# An antibody against a helical patch on a transposase

A tryptophan on one of the target's helices lay at the heart of this site, where loops from both antibody chains met it. The target was a transposase IS116/IS110/IS902 C-terminal domain-containing protein from Bacteroides gallinaceum, possibly just one domain of it, and the binder was an antibody Fv.

The target sequence: MVTQLSKEVRYKKNMELIRSIPGIGLITGITFLVEIEDITRFQSNDKFAGFIGIIPCCHSSGEKDNKGEMTPRGQVNMKAALIESSWIAARVDPVLTLSFNKYCRRMESNKAIIRIARKLSNRIYFVLTKQTKYVCGVVQ

The starting design: VH: QVQLQESGPGLVKPSETLSLTCAVSGYSSSSAYIWGWIRQPPGKGLEWIGSISYSGSTNYNPSLKSRVTISVDTSKNQFSLKLSSVTAADTAVYYCAGANILTPYFDNWGQGTLVTVSS VL: QSVLTQPPSVSAAPGQKVTISCSGSSSNIGRGPLSWYQQLPGTAPKRLIYDASRRSSGIPDRFSGSKSGTSATLGITGLQTGDEADYYCGTLDGAFEWVFGGGTKLEIK

Structure prediction before any mutation:
Amino acid sequence: MVTQLSKEVRYKKNMELIRSIPGIGLITGITFLVEIEDITRFQSNDKFAGFIGIIPCCHSSGEKDNKGEMTPRGQVNMKAALIESSWIAARVDPVLTLSFNKYCRRMESNKAIIRIARKLSNRIYFVLTKQTKYVCGVVQ
Amino acid sequence: QVQLQESGPGLVKPSETLSLTCAVSGYSSSSAYIWGWIRQPPGKGLEWIGSISYSGSTNYNPSLKSRVTISVDTSKNQFSLKLSSVTAADTAVYYCAGANILTPYFDNWGQGTLVTVSS
Amino acid sequence: QSVLTQPPSVSAAPGQKVTISCSGSSSNIGRGPLSWYQQLPGTAPKRLIYDASRRSSGIPDRFSGSKSGTSATLGITGLQTGDEADYYCGTLDGAFEWVFGGGTKLEIK
């Protein structure tokens, strides 16, 4: 039986994991963990990114049977939080700084930051599915 | 399409709190914005005071941080500035402004409101 | 807090060209989006340039911008008396804080 204490311990651990990613702070962590609930509901990085709204949605996903659809307001909240974190990450994470600068040579910054947002979503998916803190160079 | 309008008292006494509100219209709920306050003392340059993001995160100019509070009231489509313990040095034109989070450049500005700090 | 340095003033005759510089650091201009604003007397600032070189809608092509390393430049050609204004550069620094330059007064003589 899952107790209230075991839910609180799992939530606290997941907050430590997600916040280990450079650029992700308390507000983004809370926003994501509240909306995700259980990361294993997403079969892939692509399905997770589609759930956030940073790539086109995968319309053959099985999540719609389980009321897995996020409200339009909830998706805007997650997407906005991720983009905000992406602007921070592109400035404080050397790998993402290099990627952002390379993208900016061939596209507008508003498109480049979405590429960074995708990289951050992949990192979030990794730390939550593997239950391990982020280590530079582990995910792309 | 996003329009902003500052409001609040034009005269504030020293040591009191300056309080301004920015009304936002033309805002689409499908777009996330950063809302900011910028001031300009007479004859001087622009100074960013602080901002509040769609998620509620605030960022403040370090030189003002101990005296600044920015908040948002989504039910009224408004955001506000409180600046405590004002002196004559806080006399300025105060602007509210907005930036789409994908393009974090303040591209929508209010007309500005002069606040004078005087006895 | 980051500092962006602009010359206090520049002047030129009608029809000529002028450049306005903005100097910063690797933590602001070097990494962040950069914009230029025009402030006509008695008005709110108006964004001229974003992403260092892209003109806002309705801005004529005689306004141009560029960025190299930790410096940016606003160029204005075919100067008109209506261009007499204060010009500000602005950017987002590594602490997610907006920074403006001190401003440059353009005089048309």
């Amino acid at each position: 039986m899952v107790t209230q204490l075991s839910k609180e311990v799992r939530y606290k651990k997941n907050m430590e994991l997600i916040r280990s990613i450079p650029g992700i702070g308390l507000i983004t962590g809370i926003t994501f963990l509240v909306e995700i609930e259980d990361i294993t509901r997403f079969q892939s990085n692509d399905k997770f990114a589609g759930f956030i709204g940073i790539i086109p949605c995968c319309h053959s996903s099985g999540e719609k049977d389980n009321k897995g659809e996020m409200t339009p307001r909830g998706q805007v909240n997650m997407k906005a939080a991720l983009i905000e974190s992406s602007w921070i990450a592109a400035r404080v994470d050397p790998v993402l700084t290099l990627s952002f600068n390379k993208y900016c040579r061939r596209m507008e910054s508003n498109k480049a930051i979405i590429r960074i947002a995708r990289k951050l979503s992949n990192r979030i998916y990794f730390v939550l599915t593997k239950q391990t803190k982020y280590v530079c160079g582990v995910v792309q | 399409q996003v329009q902003l309008q500052e409001s609040g008292p034009g005269l504030v006494k020293p040591s009191e709190t300056l309080s301004l509100t920015c009304a936002v219209s033309g805002y689409s709920s499908s777009s996330a914005y950063i809302w900011g306050w910028i001031r300009q003392p007479p004859g001087k340059g622009l100074e960013w005071i602080g901002s509040i993001s769609y998620s509620g995160s605030t960022n403040y100019n370090p030189s003002l941080k101990s005296r600044v509070t920015i908040s948002v009231d989504t039910s009224k489509n408004q955001f506000s500035l409180k600046l405590s313990s004002v002196t004559a040095a806080d006399t300025a034109v105060y602007y509210c402004a907005g930036a789409n989070i994908l393009t974090p450049y303040f591209d929508n500005w209010g007309q500005g409101t002069l606040v004078t700090v005087s006895s | 807090q980051s500092v962006l340095t602009q010359p206090p003033s520049v002047s030129a005759a009608p029809g000529q060209k002028v450049t306005i510089s903005c100097s910063g650091s690797s933590s602001n201009i070097g990494r962040g989006p950069l914009s230029w604003y025009q402030q006509l007397p008695g008005t709110a600032p108006k964004r001229l340039i974003y992403d260092a070189s892209r003109r806002s809608s309705g801005i004529p092509d005689r306004f141009s911008g560029s960025k190299s390393g930790t410096s940016a430049t606003l160029g204005i050609t075919g100067l008109q008396t209506g261009d007499e204004a204060d010009y500000y550069c602005g950017t987002l620094d590594g602490a997610f804080e907006w920074v403006f330059g001190g401003g440059t007064k353009l005089e048309i003589k």

Every structure and outcome here was computed, so the verdicts on binding are a model's forecasts rather than measurements. HC and LC mark the binder's heavy and light chains, and residues with neither label belong to the target. Numbering runs sequentially along each chain, without an antibody numbering scheme.

At the outset, HC Ile101, HC Pro104, LC Pro33 and LC Phe96 surrounded that tryptophan, Trp87. Nearby, serines of the second HC loop hydrogen-bonded to Glu84. Each candidate made one swap in the best design so far.

## The light-chain side

We begin with LC leucine 92 to glutamate, in the third LC loop, where the leucine had no lasting contact with the target. By the model, this candidate was far less likely to bind. It could not be placed reliably on the target, so any reason is a guess, but a charge may have unsettled the loop's own packing.

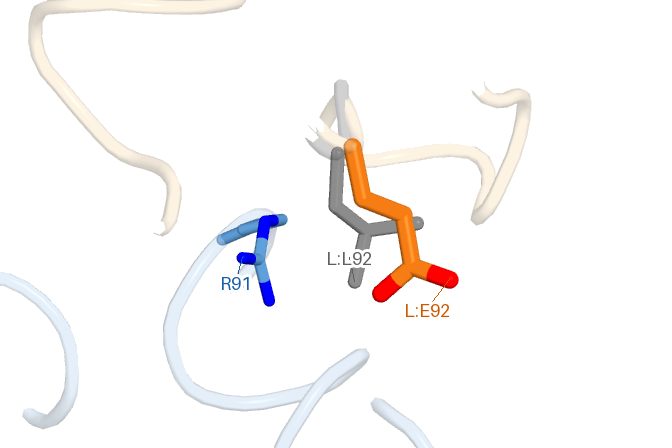
LC leucine 92 to glutamate, laid onto the earlier design's pose, with the old side chain in gray, the new one in orange and the target's Arg91 in blue. Here and below, any dashes link polar atoms that lie close in one sampled model; the discussion ignores those that don't recur across predictions.

In the second LC loop came LC aspartate 51 to glutamate. The aspartate hydrogen-bonded to the side chain and backbone of Ser109, while sitting near the like charge of Glu108. The swap was expected to reduce affinity sharply, and no trustworthy complex emerged. Since the charge was unchanged, the extra length probably suited that spot poorly.

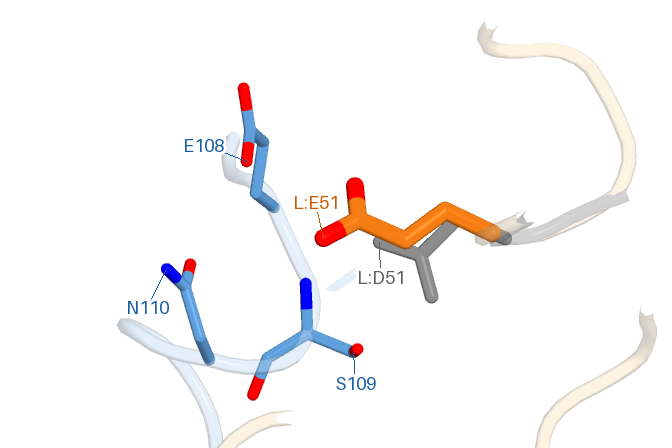
LC aspartate 51 to glutamate, laid onto the earlier pose, with Glu108, Ser109 and Asn110.

## The heavy-chain loops

HC serine 29 to isoleucine changed a first-loop residue that only grazed Arg73 and Val76. This candidate was expected to be a weaker binder. The isoleucine found no stable partner, and HC Tyr54 lost its hold on Val76 and Asn77, bonding to the backbone of Ala81 instead. The cost may therefore have come indirectly, through the tyrosine.

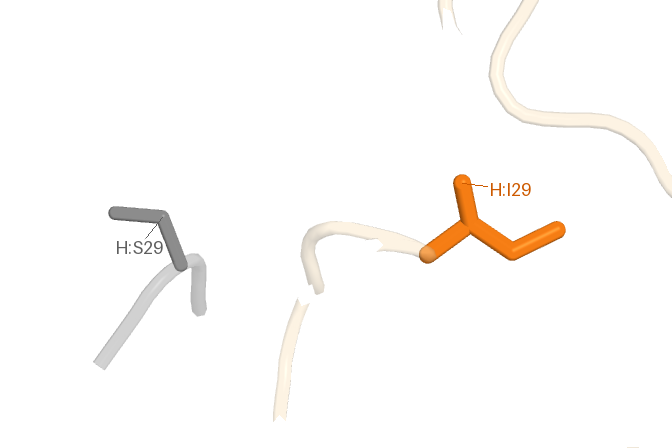
HC serine 29 to isoleucine, with the old binder laid onto the new pose and no target residue near enough to draw.

In the third HC loop, HC threonine 103 to serine removed a methyl group from a residue resting against Asn110. The model made this candidate more likely to bind, and it became the best design so far. The serine had no persistent target contact, so the contacts did not explain the gain.

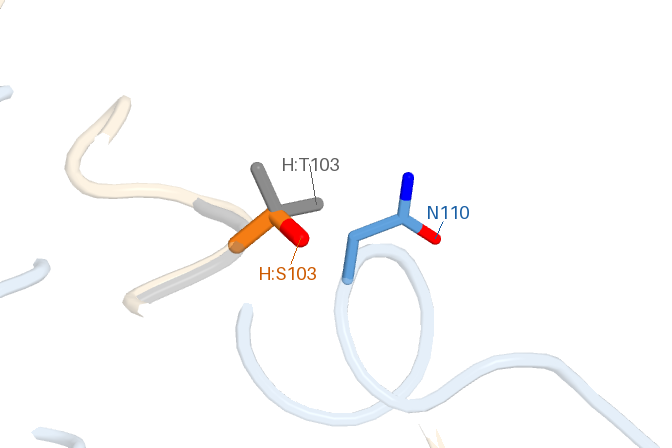
HC threonine 103 to serine, beside Asn110.

Next was HC serine 57 to histidine, where the serine lightly brushed Ile27 and Glu84. Expected affinity stayed about level, and the swap was not kept. The histidine leaned on Ile27 and hydrogen-bonded to Glu84, while LC Asp93 gained a salt bridge to Arg91. Extra contacts alone evidently did not ensure a better prediction.

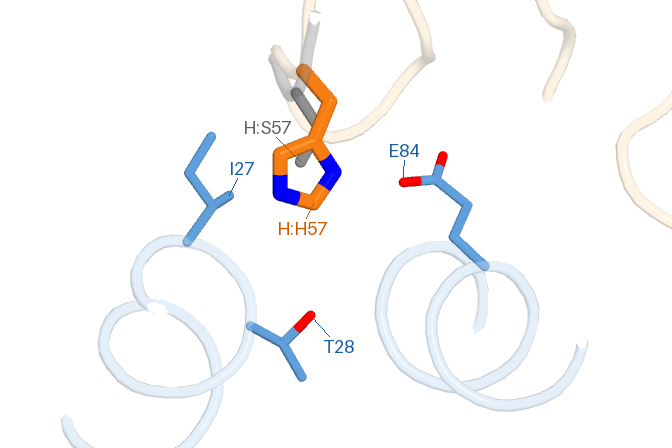
HC serine 57 to histidine, with Ile27, Thr28 and Glu84.

## Around Arg91 and Asn77

LC aspartate 93 to leucine replaced an acid that, in the best design so far, scarcely reached Arg91. This swap was expected to enhance affinity and was carried forward alongside HC Ser103. The leucine hydrogen-bonded to Arg91 through its own backbone, which suggested a better-seated loop more than a direct role for the greasy side chain.

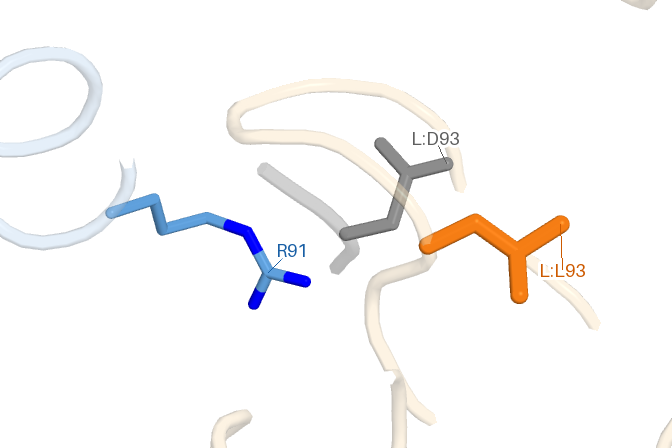
LC aspartate 93 to leucine, beside Arg91.

Then came HC tyrosine 54 to tryptophan. At this stage the tyrosine lay across Val76, Asn77 and Ala80 and hydrogen-bonded to Arg73. The candidate was less likely to bind, by the model. Tryptophan retained Asn77 and Ala80 but lost Val76 and Arg73, plausibly because its broader ring fitted differently and lacked the hydroxyl.

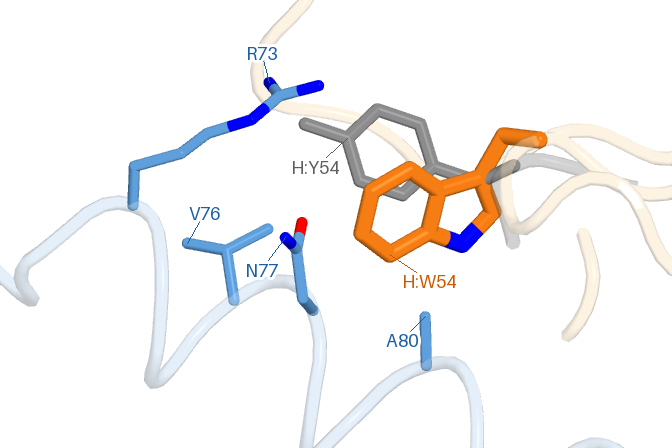
HC tyrosine 54 to tryptophan, with Arg73, Val76, Asn77 and Ala80.

LC arginine 31 to asparagine shortened a first-loop residue that lay against Arg91 and hydrogen-bonded to its backbone. The model found binding about as likely as before, so the arginine stayed. Asparagine merely skimmed Asn101, and the backbone bond from LC Leu93 to Arg91 disappeared. That bond alone was thus unlikely to explain the leucine's benefit.

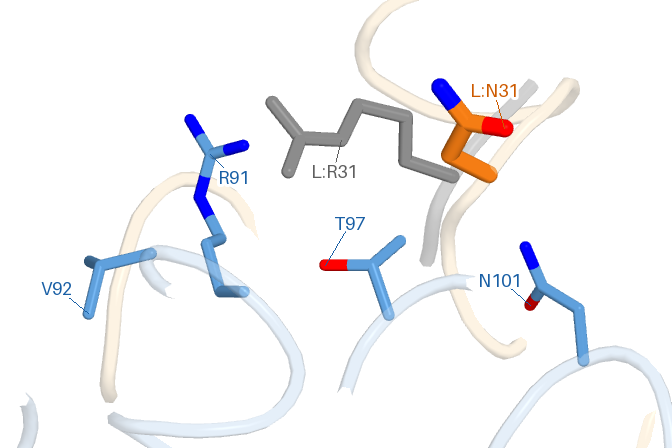
LC arginine 31 to asparagine, with Arg91, Val92, Thr97 and Asn101.

LC arginine 31 to glutamine put a longer amide in place of the same partner of Arg91. Expected affinity again hardly moved, and the swap was left behind. Glutamine made only glancing contact with Arg91. Perhaps the arginine's contacts had been offset by repulsion between positive charges, leaving little to lose with either amide.

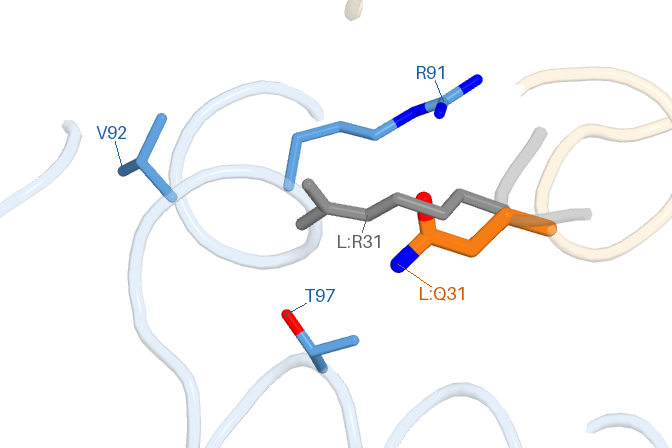
LC arginine 31 to glutamine, with Arg91, Val92 and Thr97.

## Around Trp87 and Glu84

HC proline 104 to tryptophan altered a residue nestled directly against Trp87. This candidate was expected to be a much weaker binder, and the model could not settle on a dependable placement. The bulky indole may have lacked room, or the loop may have needed proline's rigidity.

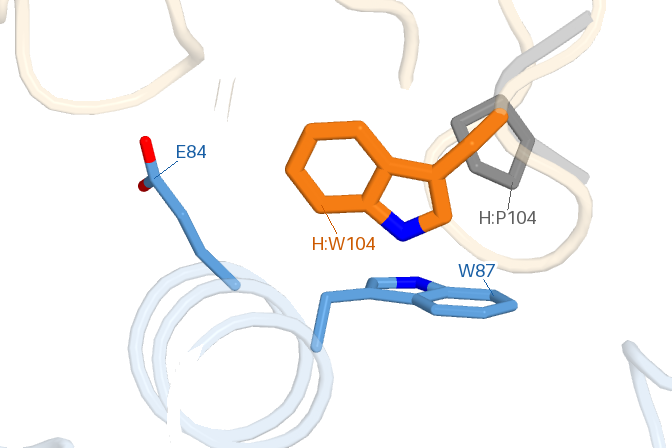
HC proline 104 to tryptophan, laid onto the earlier pose, with Glu84 and Trp87.

With HC serine 53 to tyrosine, the residue replaced was a hydrogen-bond partner of Glu84. Binding became far less likely, by the model. The tyrosine pressed against Glu84 without bonding to it, and LC Leu93 lost its backbone bond to Arg91. Although both side chains carry a hydroxyl, the ring probably held it too far out to meet the carboxylate.

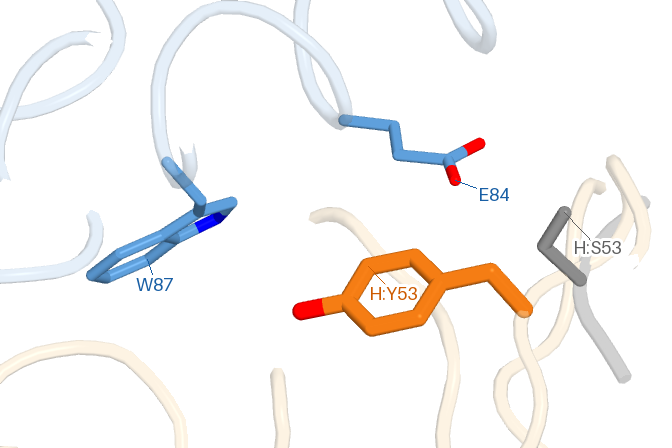
HC serine 53 to tyrosine, with Glu84 and Trp87.

HC serine 55 to tryptophan replaced another residue hydrogen-bonded to Glu84. The candidate was expected to bind about equally well and was not adopted. Tryptophan preserved a hydrogen bond to Glu84 and spread over that residue, Asn77, Ala80 and Ala81. Meanwhile HC Ser53 lost its bond to Glu84, HC Tyr54 its packing against Asn77, and LC Leu93 its bond to Arg91. Gains and losses may have cancelled.

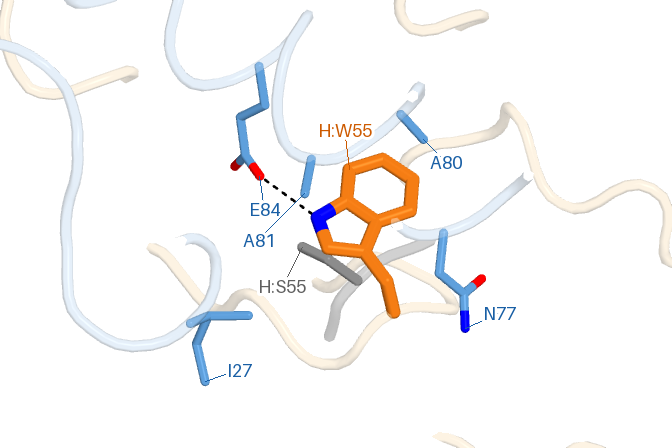
HC serine 55 to tryptophan, with Ile27, Asn77, Ala80, Ala81 and Glu84.

On the other chain, LC proline 33 to leucine changed a residue that by now only brushed Trp87. A stronger binder was expected, and this became the best design so far. The leucine settled against both Trp87 and Phe100. Its longer nonpolar side chain likely covered aromatic surface that proline could not reach.

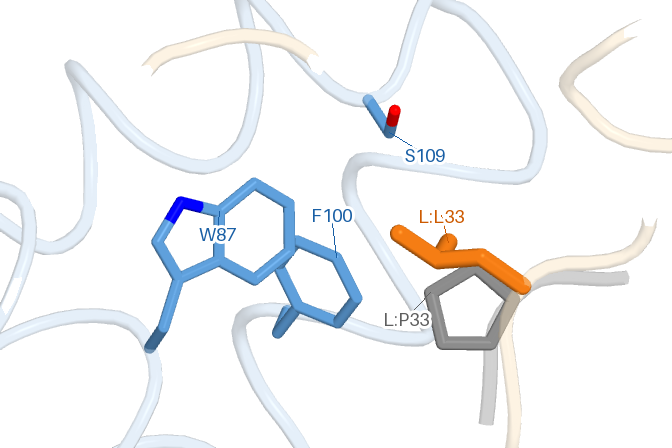
LC proline 33 to leucine, with Trp87, Phe100 and Ser109.

## The flanks of the site

HC alanine 32 to isoleucine enlarged a first-loop residue in faint contact with Ala80. By the model, binding was about as likely as before, and alanine remained. The isoleucine met Val76, Lys79 and Ala80, and HC Ile101 also reached Ala80, while the LC Leu93 bond to Arg91 was lost. The contacts left it unclear why the added packing brought no benefit.

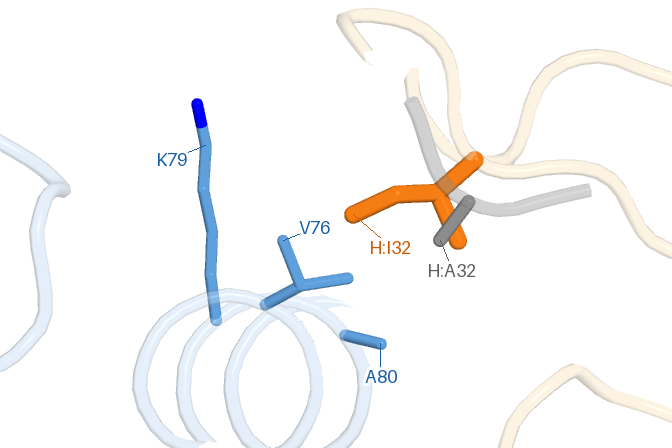
HC alanine 32 to isoleucine, with Val76, Lys79 and Ala80.

LC glycine 94 to glutamine added a side chain where the third LC loop just grazed Arg91. Little change in affinity was expected, so glycine stayed. Glutamine touched Arg91 just as lightly, apparently finding no partner for its amide.

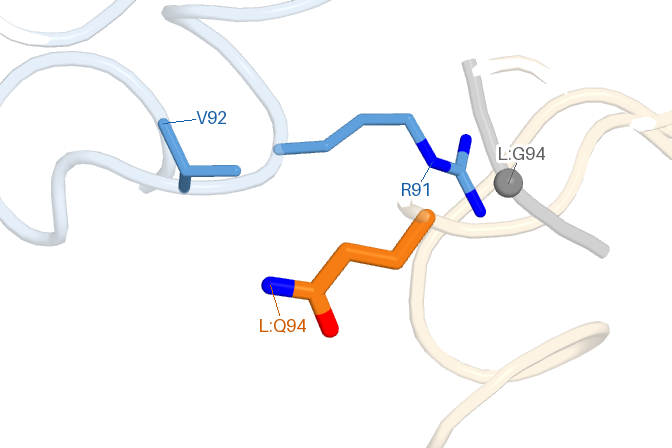
LC glycine 94 to glutamine, with Arg91 and Val92.

HC serine 57 to asparagine revisited a serine that now hydrogen-bonded to Glu84. The candidate was expected to be a comparable binder and was not taken forward. Like histidine earlier, asparagine bonded to Glu84 and rested on Ile27, suggesting that this position accepted several hydrogen-bond donors.

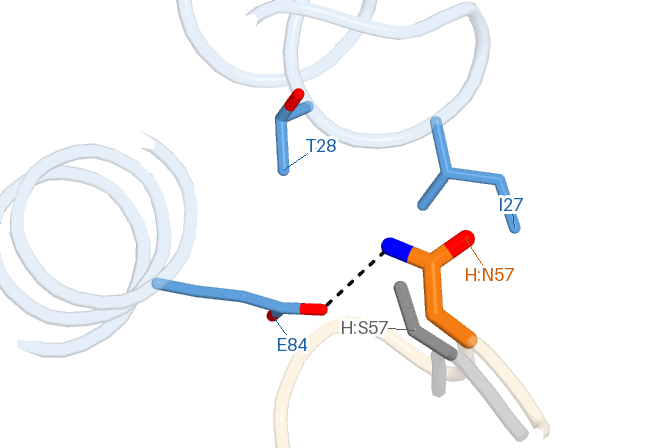
HC serine 57 to asparagine, with Ile27, Thr28 and Glu84.

## The whole interface

The best design overall combined HC threonine 103 to serine, LC aspartate 93 to leucine and LC proline 33 to leucine. By the model, it was far more likely to bind than the starting design, and its interface was predicted with confidence.

Its sequence: VH: QVQLQESGPGLVKPSETLSLTCAVSGYSSSSAYIWGWIRQPPGKGLEWIGSISYSGSTNYNPSLKSRVTISVDTSKNQFSLKLSSVTAADTAVYYCAGANILSPYFDNWGQGTLVTVSS VL: QSVLTQPPSVSAAPGQKVTISCSGSSSNIGRGLLSWYQQLPGTAPKRLIYDASRRSSGIPDRFSGSKSGTSATLGITGLQTGDEADYYCGTLLGAFEWVFGGGTKLEIK

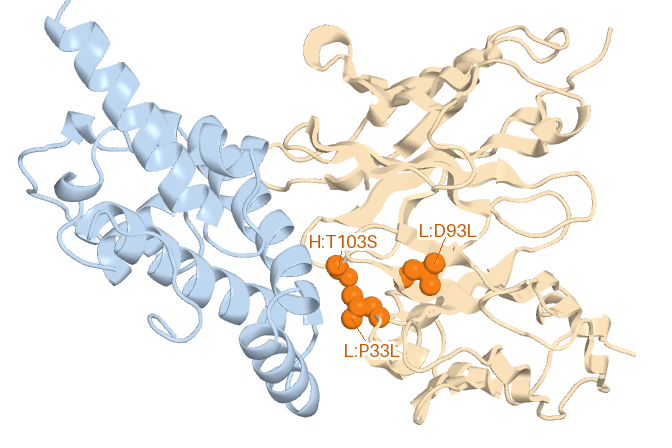
The whole final complex, with the target in pale blue, the binder in pale orange and the side chains that differ from the start as orange spheres.

So what did this target want? The predictions favored a fitted nonpolar surround for Trp87: compact HC Pro104, aromatic LC Phe96, and LC Leu33 extending to Phe100. Beside these, HC Ile101 and HC Leu102 covered Ile83, though they, like LC Phe96, were never varied.

The favored polar partners were short: HC Ser53 for Glu84, supported by more tolerant donor positions at HC Ser55 and HC Ser57, and LC Asp51 for Ser109, beside the salt bridge from LC Arg54 to Glu108. The model also preferred HC Tyr54 over Val76, Asn77 and Ala80, uncharged LC Leu93 near Arg91, and small HC Ser103.

The predictions argued against large rings in place of HC Ser53 or HC Pro104, tryptophan for HC Tyr54, a longer acid for LC Asp51, an acid for LC Leu92, and isoleucine for HC Ser29. Extra packing on the flanks left expected affinity about where it was, whereas leucine's reach onto Trp87 and Phe100 was favored.